A strand edge is a demanding thing to bind. Its backbone has hydrogen-bonding groups that want partners, while the side chains around it are mostly greasy: methionine, isoleucine, leucine, valine and phenylalanine. Serine, asparagine, threonine and lysine are mixed in among them. A binder here has to pair with the backbone, cover the nonpolar surface, and avoid burying polar groups that find no partner.

The target is a bacterial DUF4143 domain-containing protein, and the sequence shown may be only one domain of it. The binder is a minibinder of 75 residues that offers a short strand of its own, followed by helices. Structures and binding effects alike are computed here; nothing has been measured.

Target sequence: MIISLNNGKWGAIEVKTGSRQIEEAAANLLKLKNKINKDKMGPPSFLMVITGGKYAYSRPDGVCVVPLSCLKP

Starting binder: HHHFKFADFEKDPEAFFEQLAALIASKVPPSKREEARREFRRRFDRALRRAGEPSESMFIRIILIAAAVIAKYAN

Here is the predicted structure of the unmutated complex.
Amino acid sequence: MIISLNNGKWGAIEVKTGSRQIEEAAANLLKLKNKINKDKMGPPSFLMVITGGKYAYSRPDGVCVVPLSCLKP
Amino acid sequence: HHHFKFADFEKDPEAFFEQLAALIASKVPPSKREEARREFRRRFDRALRRAGEPSESMFIRIILIAAAVIAKYAN
């Protein structure tokens, strides 16, 4: 899921229902980052995996993991 | 790949609603689609009223609301 912001900024989101899929989702986001950055769009403003887990955290590779519970109304 | 642009949200919020509603429908069983759409409409409208004007943070929040609706109704 690619998200275009103003002034050429961008980000990307993957949605996974199971926590065990986080590594695959993060790898897909990093592949997308490299592909888009090749077109001189610059680095992404965010790369995010939405999960069914309990805890939000930042991966060393720059991907943020955000649980659905942080998004409740 | 689904591609969402802030410029589209800013230009025509209702068209943006329909774009996300189509994504939700594509991920939700047929028996749940109407209920999921109604919840997304309610939360979309609430988010717009609270903000007063379009912003990048509102745009991202609405996309995250759509993701939450998908997760709730996908099974």

In the starting model, binder strand 1 lies along target residues Met1 to Asn6. Binder residues His2, Phe4 and Phe6 make backbone-to-backbone hydrogen bonds there, and helix 4 covers Ile3, Leu5 and the nearby nonpolar surface. This design is the first template.

The first mutant carries His1Ile, His3Leu, Phe4Gly and Arg43Val. Its affinity, set against the template, is predicted to come out behind. In the template, His3 packs against target Ile2 and hydrogen-bonds to Ser4, while Phe4 covers Met1 and pairs through its backbone with Ile2 and Ser4. Arg43, on helix 3, reaches the backbone of Leu71 with its side chain and lies against Pro73. His1 has no steady contact. With the mutations, the model no longer settles on a reliable placement, so no new contacts can be read. Glycine has no side chain to cover Met1, which may contribute, but the four changes are not separated. The template stays.

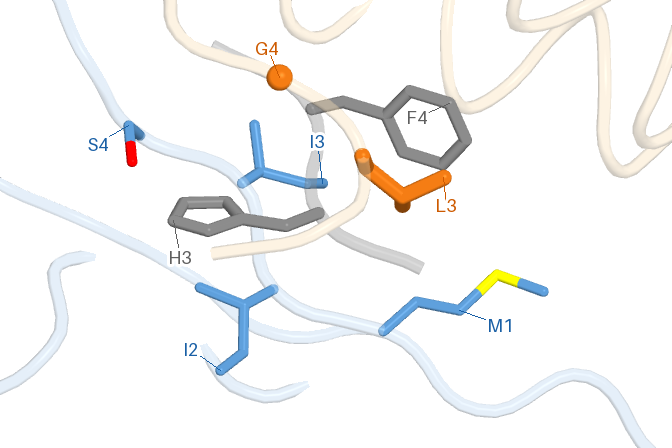
Phe4Gly and His3Leu, with the old side chains in gray, the new ones in orange, and target residues Met1, Ile2, Ile3 and Ser4 in blue. These views use one predicted model apiece and draw its polar contacts as dashes; the description keeps to bonds found in a majority of the models.

Consider Phe6Leu with Glu53Arg. Relative to the template, the affinity of this binder for the target is predicted to be neither raised nor lowered to any clear degree. Residue 6 sits at the start of helix 1, where its backbone bonds to that of Ser4 and its side chain packs on Asn6. Leucine keeps both and adds contact with target Leu5. Position 53, in a loop, touches nothing steadily before or after. Elsewhere, binder Glu56 loses its hydrogen bond to the backbone of Asn6. A plausible reading is that leucine is still nonpolar enough to serve at position 6. The template is unchanged.

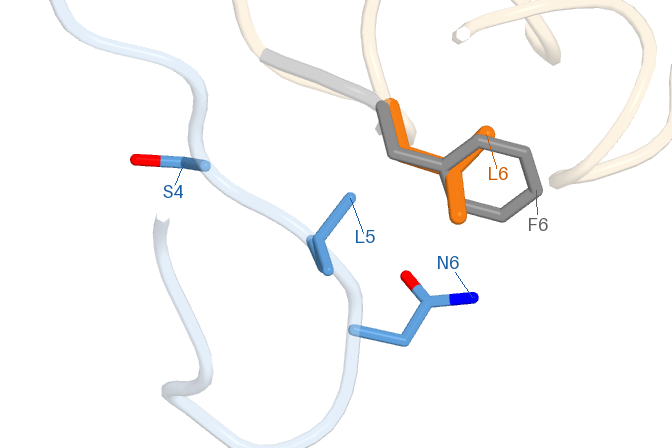
Phe6Leu beside target residues Ser4, Leu5 and Asn6.

If I had to sum up Leu23Tyr in a word, it would be "better", as a prediction. Position 23 is on helix 2, where leucine only grazes target Met1. Tyrosine packs firmly against that methionine. Binder Phe4 also gains contact with Ile3, and Ile70 with Val15. The larger aromatic side chain probably covers Met1 more fully, and since this is a single mutation, the gain belongs to it. Leu23Tyr is carried into the new template.

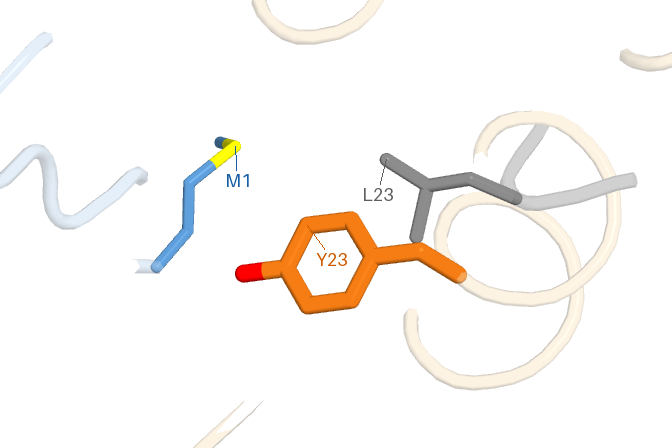
Leu23Tyr beside target residue Met1.

If the template is edited by Phe6Tyr and Phe59Ser, it is predicted to bind the target far less strongly. Phe6 holds its backbone bond to Ser4 and packs on Asn6; Phe59, on helix 4, lies against Ile3 and Leu5. In the mutant neither residue has a contact that can be trusted, because the predicted placement itself falls apart. Serine is small and polar, a poor substitute for an aromatic ring against isoleucine and leucine, so Phe59Ser is a likely contributor. The pair does not prove it. The template remains as it was.

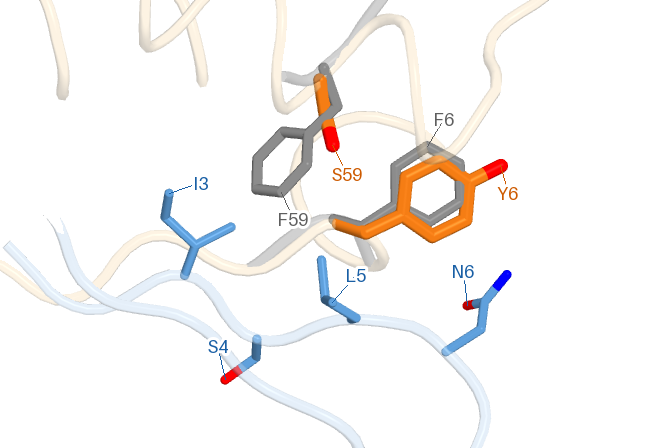
Phe6Tyr and Phe59Ser beside target residues Ile3, Ser4, Leu5 and Asn6.

Lys5Glu: no clear change in binding, by prediction. Position 5 is on strand 1, and its side chain packs on target Ser4 whether it is lysine or glutamate. The charge flips, yet the contact survives. Binder His3 does lose its hydrogen bond to Ser4, without a visible penalty overall. The small, uncharged serine probably has little preference between the two charges. The mutation is not kept, and the template still has Lys5.

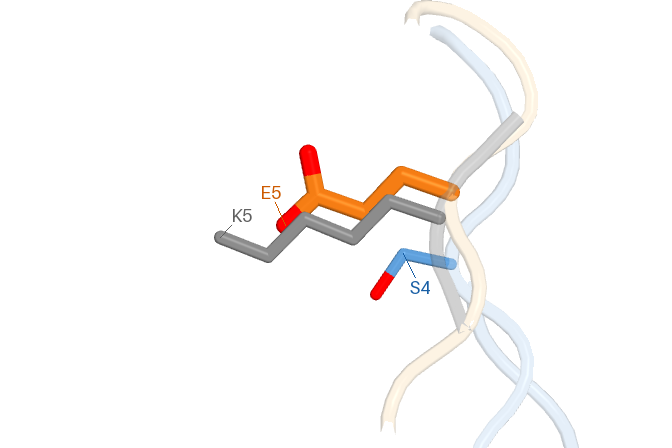
Lys5Glu beside target residue Ser4.

The next mutant combines His2Asp, Phe6Val, Ile60Leu and Ile63Met. Set against the template, it is predicted to be a stronger binder of the target. Asp2 keeps the backbone pairing with Ile2. Val6 keeps its backbone bond to Ser4 and packs on both Leu5 and Asn6, where phenylalanine touches only Asn6. On helix 4, Leu60 still covers Leu5 and Phe46, and Met63 still covers Met1 and Ile3. Binder Asn75 gains a hydrogen bond to Thr17, while Phe4 gives up its contact with Ile3. All the helix 4 replacements stay nonpolar, which suits these neighbors, but the gain cannot be assigned to any one of the four. Together they enter the template.

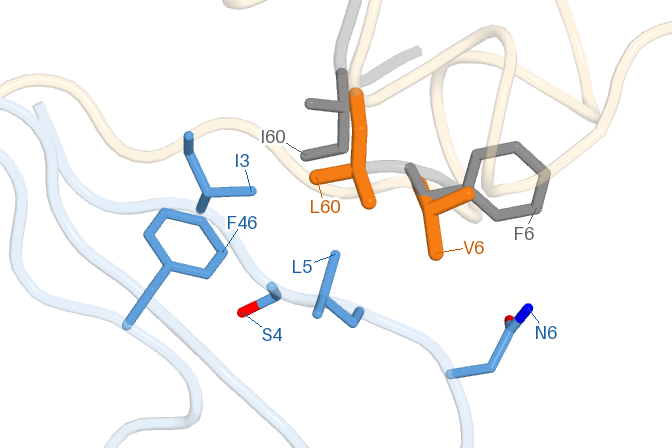
Phe6Val and Ile60Leu beside target residues Ile3, Ser4, Leu5, Asn6 and Phe46.

The affinity of the Lys5Glu and Lys72Glu variant, set against the template, is predicted to come out ahead. At position 5 the contact with Ser4 again persists through the change of charge. At position 72, late in helix 4, the binder's lysine has no steady contact, while glutamate packs on target Leu68 and target Lys72. Replacing a positive charge with a negative one near a target lysine is a sensible source of the gain. Lys5Glu alone made no clear difference on an earlier template, which fits that view without proving it. Both mutations are carried forward.

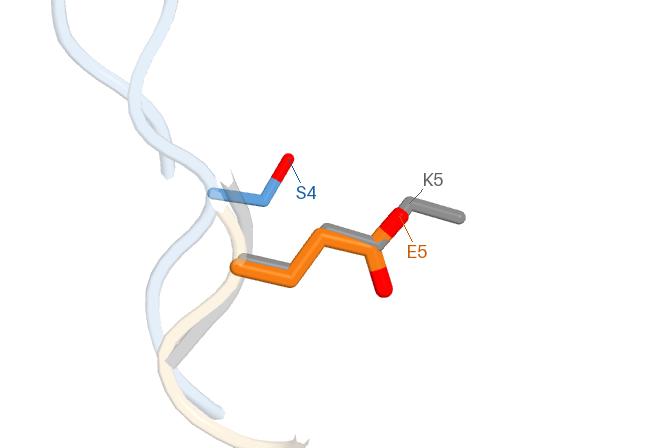
Lys5Glu beside target residue Ser4.

Consider Glu5Gln with Leu64Gly. Relative to the template, the affinity of this binder for the target is predicted to be greatly lowered. Glu5 packs on Ser4, and Leu64, in helix 4, packs on Met48 and Leu71. After the mutations there is no dependable placement from which to read either contact. Glycine removes the whole nonpolar side chain at position 64, and that is the likelier source of trouble, given that position 5 has already accepted a change of charge. Still, the two are tested only together. The template keeps Glu5 and Leu64.

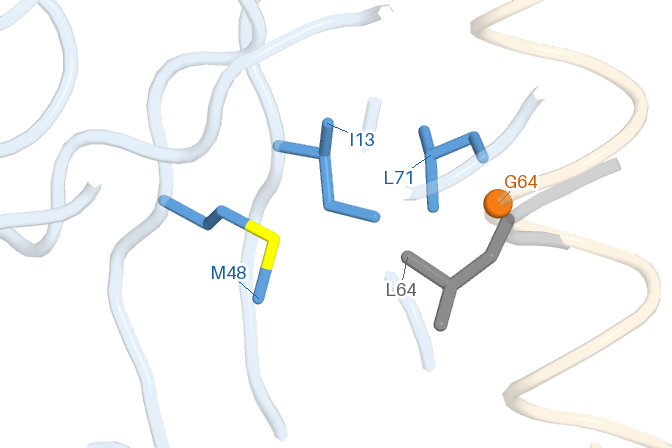
Leu64Gly beside target residues Ile13, Met48 and Leu71.

If I had to sum up Asp2Glu with Glu56Ser in a word, it would be "worse", again as a prediction. Position 2 keeps its backbone bond to Ile2. Position 56, on helix 4, changes more: glutamate packs on Leu5 and Asn6 and hydrogen-bonds to both the backbone and the side chain of Asn6, whereas serine keeps only a hydrogen bond to Asn6. Binder His1 picks up contacts with Ile2 and Leu32, which evidently do not make up the difference. The shorter serine probably cannot do all that glutamate does, although Asp2Glu may share the blame. The template is not altered.

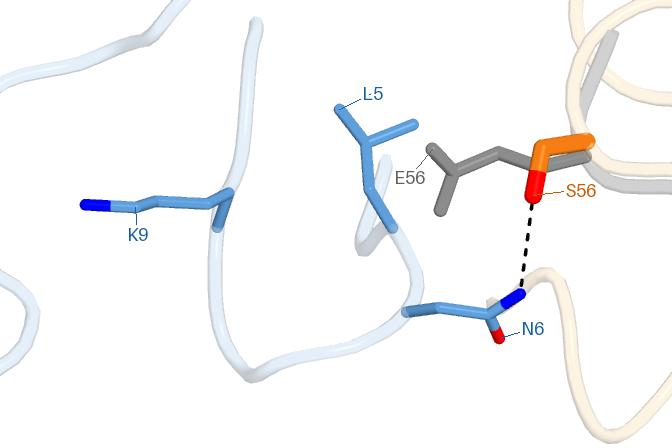
Glu56Ser beside target residues Leu5, Asn6 and Lys9.

If the template is edited by Phe59Leu, it is predicted to bind the target less strongly. This single mutation isolates position 59. Phenylalanine packs on Ile3 and Leu5; leucine merely brushes Ile3. Binder Ala67 gains contact with Ile50, while Glu56 loses its packing on Asn6. Leucine is nonpolar too, so greasiness alone does not seem to be enough here; the larger aromatic ring appears to matter. Phe59 stays in the template.

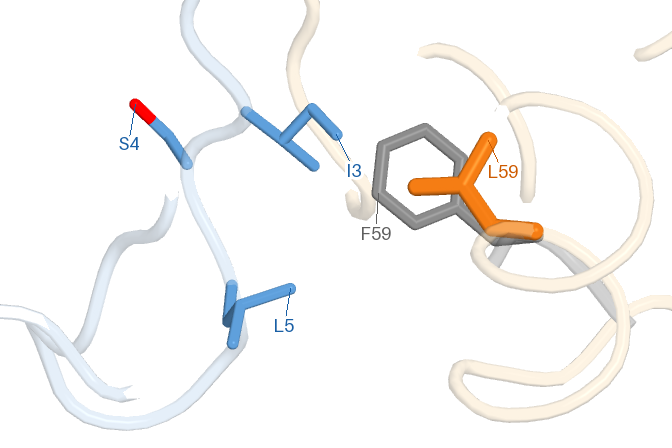
Phe59Leu beside target residues Ile3, Ser4 and Leu5.

Arg43Pro with Leu60Ala: a much worse binder, by prediction. Arg43, on helix 3, by now only skims Pro73, while Leu60 on helix 4 packs on Leu5 and Phe46. Neither new residue has a contact worth trusting, since the model finds no convincing placement. Alanine offers much less nonpolar surface than leucine to Leu5 and Phe46, which may be part of the loss. Proline within a helix is a further suspect, and the pair cannot tell them apart. Neither mutation is kept.

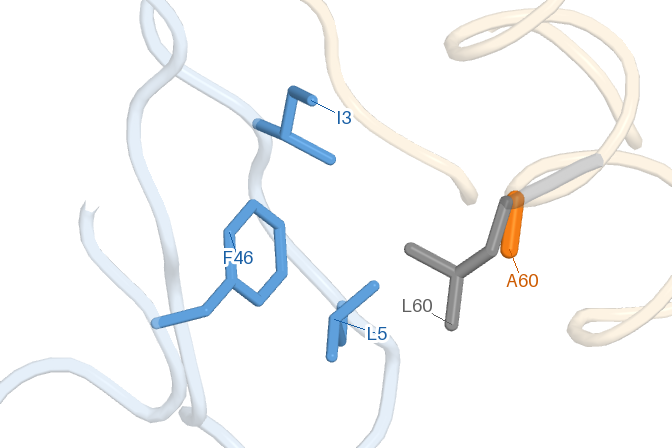
Leu60Ala beside target residues Ile3, Leu5 and Phe46.

The Ala47Val and Ala74Met variant, set against the template, is predicted to be a stronger binder of the target. Position 47, on helix 3, has no steady target contact with either residue. Position 74, in the loop near the binder's end, does: alanine just grazes Thr17, while methionine packs on Val15 and Thr17. The longer nonpolar side chain plausibly accounts for some of the gain, though Ala47Val could contribute in a way the contacts do not show. Both mutations join the template.

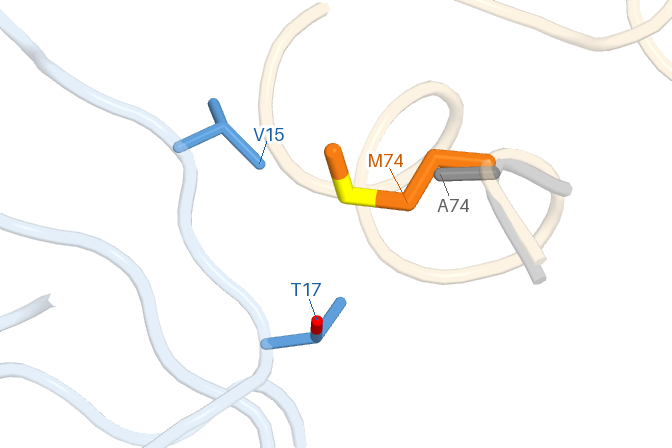
Ala74Met beside target residues Val15 and Thr17.

The affinity of the variant with His1Asn, Glu5Lys, Val6Ala and Lys11Arg, set against the template, is predicted to come out about even. Lys5 packs on Ser4, just as Glu5 does. Ala6 keeps the backbone bond to Ser4 but loses the side-chain packing on Leu5 and Asn6. Positions 1 and 11 have no steady contacts in either form. Binder Glu10 gains a hydrogen bond to Asn6, which may offset what the smaller alanine gives up. With four changes at once, small gains and losses could also be hiding one another. The template is retained.

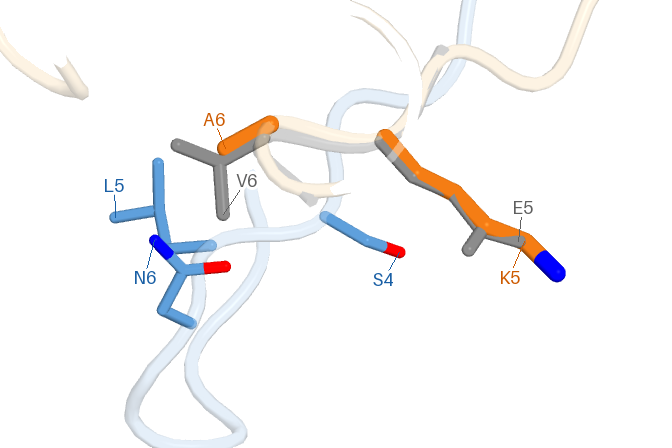
Val6Ala and Glu5Lys beside target residues Ser4, Leu5 and Asn6.

Consider Glu53Arg with Ser55Thr. Relative to the template, the affinity of this binder for the target is predicted to be neither raised nor lowered appreciably. Both positions sit in the loop before helix 4, and neither touches the target steadily before or after. Swapping a negative charge for a positive one at position 53 therefore has no direct partner to help or offend, consistent with the earlier pair that included the same mutation. The template does not change.

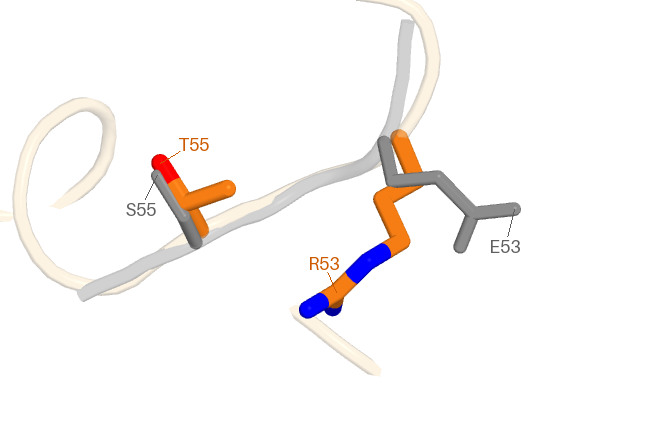
Glu53Arg and Ser55Thr, with no target residue close enough to be drawn.

If I had to sum up His1Asn with Glu35Arg in a word, it would be "better", as far as prediction goes. Position 1 is in the leading loop and position 35 on helix 3. Neither makes a steady contact with the target, in the old form or the new, and no other contact changes. The interface therefore does not explain this result, and the two mutations are not separated. Both are carried forward all the same.

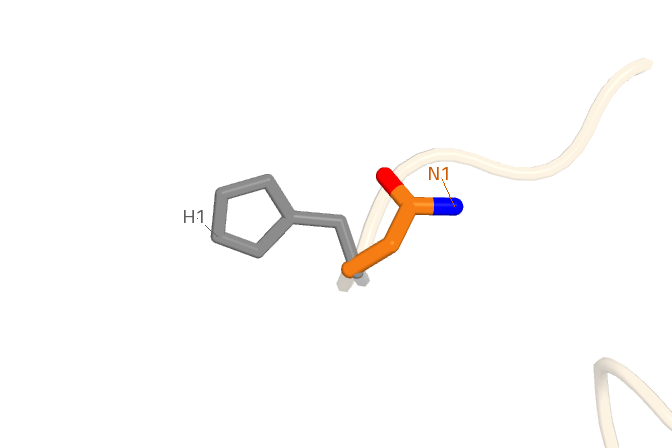
His1Asn, with no target residue close enough to be drawn.

If the template is edited by His3Met and Val6Ser, it is predicted to bind the target less strongly. Met3 still packs on Ile2 but lacks histidine's hydrogen bond to Ser4. Ser6 keeps the backbone bond to Ser4 but loses valine's packing on Leu5 and Asn6. Glu10 again gains a hydrogen bond to Asn6. Each of these losses has appeared before in a mutant that held even, so the combination of the two may be what costs here. The template keeps His3 and Val6.

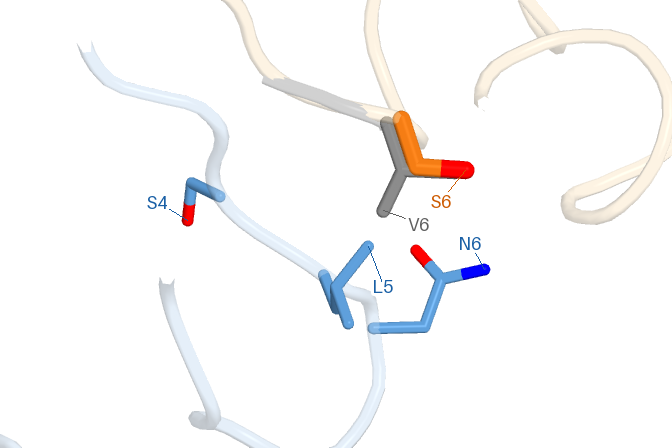
Val6Ser beside target residues Ser4, Leu5 and Asn6.

Phe4Tyr with Phe59Tyr: a far worse binder, by prediction. Tyr4 keeps its backbone pairing with Ile2 and Ser4 but no longer packs on Met1. Tyr59 still covers Ile3 and Leu5, touches Ser4, and even gains a hydrogen bond to the Ser4 backbone. Binder Glu56 loses its packing on Leu5. The added hydroxyl groups may sit poorly in such nonpolar surroundings, but the contacts alone do not account for so large a drop, nor show which tyrosine matters more. The mutations are dropped.

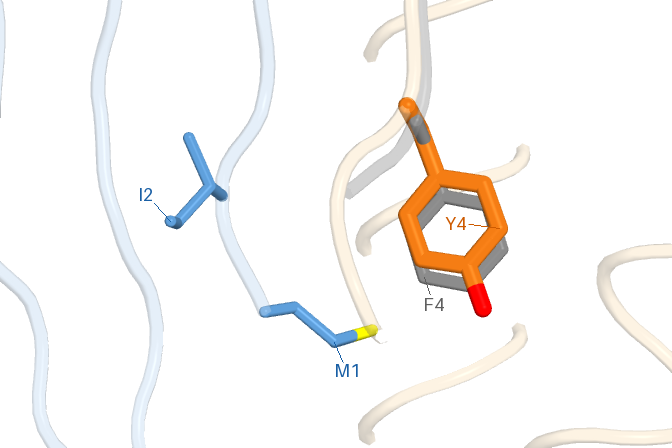
Phe4Tyr beside target residues Met1 and Ile2.

That leaves the template with His1Asn and Glu35Arg as the best design overall, predicted to bind far better than the starting binder.

Final binder: NDHFEVADFEKDPEAFFEQLAAYIASKVPPSKRERARREFRRRFDRVLRRAGEPSESMFLRIMLIAAAVIAEYMN

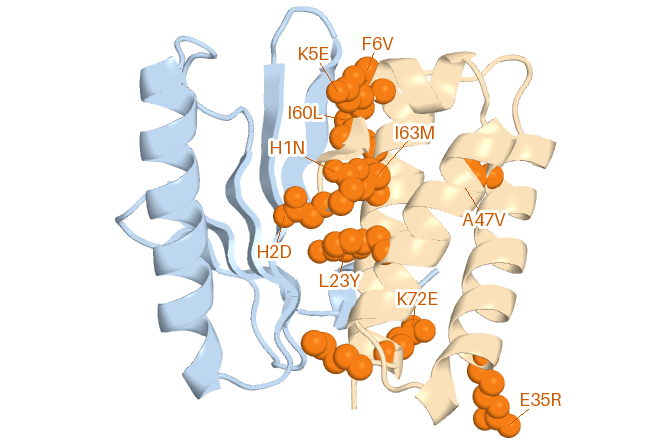
The whole final complex, with the target in pale blue, the binder in pale orange, and the side chains that differ from the start shown as orange spheres.

What this target wants, as far as the predictions go, is a strand that pairs with its exposed edge and a nonpolar helix laid over it. Binder positions 2, 4 and 6 supply the backbone pairing. Position 4 favors phenylalanine over Met1; glycine and tyrosine appear only in losing combinations. Position 59 gives the clearest warning: keep phenylalanine, since leucine alone weakens the predicted binding, and serine and tyrosine both occur in mutants that fare far worse.

Position 23 favors tyrosine against Met1, and that gain stands on its own. Position 60 suits leucine or isoleucine, and position 63 accepts isoleucine or methionine. Large nonpolar side chains are the safer choice at 60 and 64, though alanine and glycine there were tried only alongside other changes. Position 6 is more forgiving: leucine, valine and perhaps alanine serve, while tyrosine and serine appear only in losing pairs.

Polar groups earn their place where they have partners. Glutamate at 56 is worth keeping for Asn6, and histidine at 3 for Ser4, though the evidence for each comes from combined mutations. Position 5 takes lysine or glutamate about equally well. Near the end of the binder, glutamate at 72 faces target Lys72, and methionine at 74 covers Val15 and Thr17; both arrive in winning pairs, so their separate worth remains an inference. The things to avoid are shrinking the helix 4 side chains that cover the nonpolar patch, adding polarity to the phenylalanines at 4 and 59, and assuming that a new hydrogen bond will repay the disruption.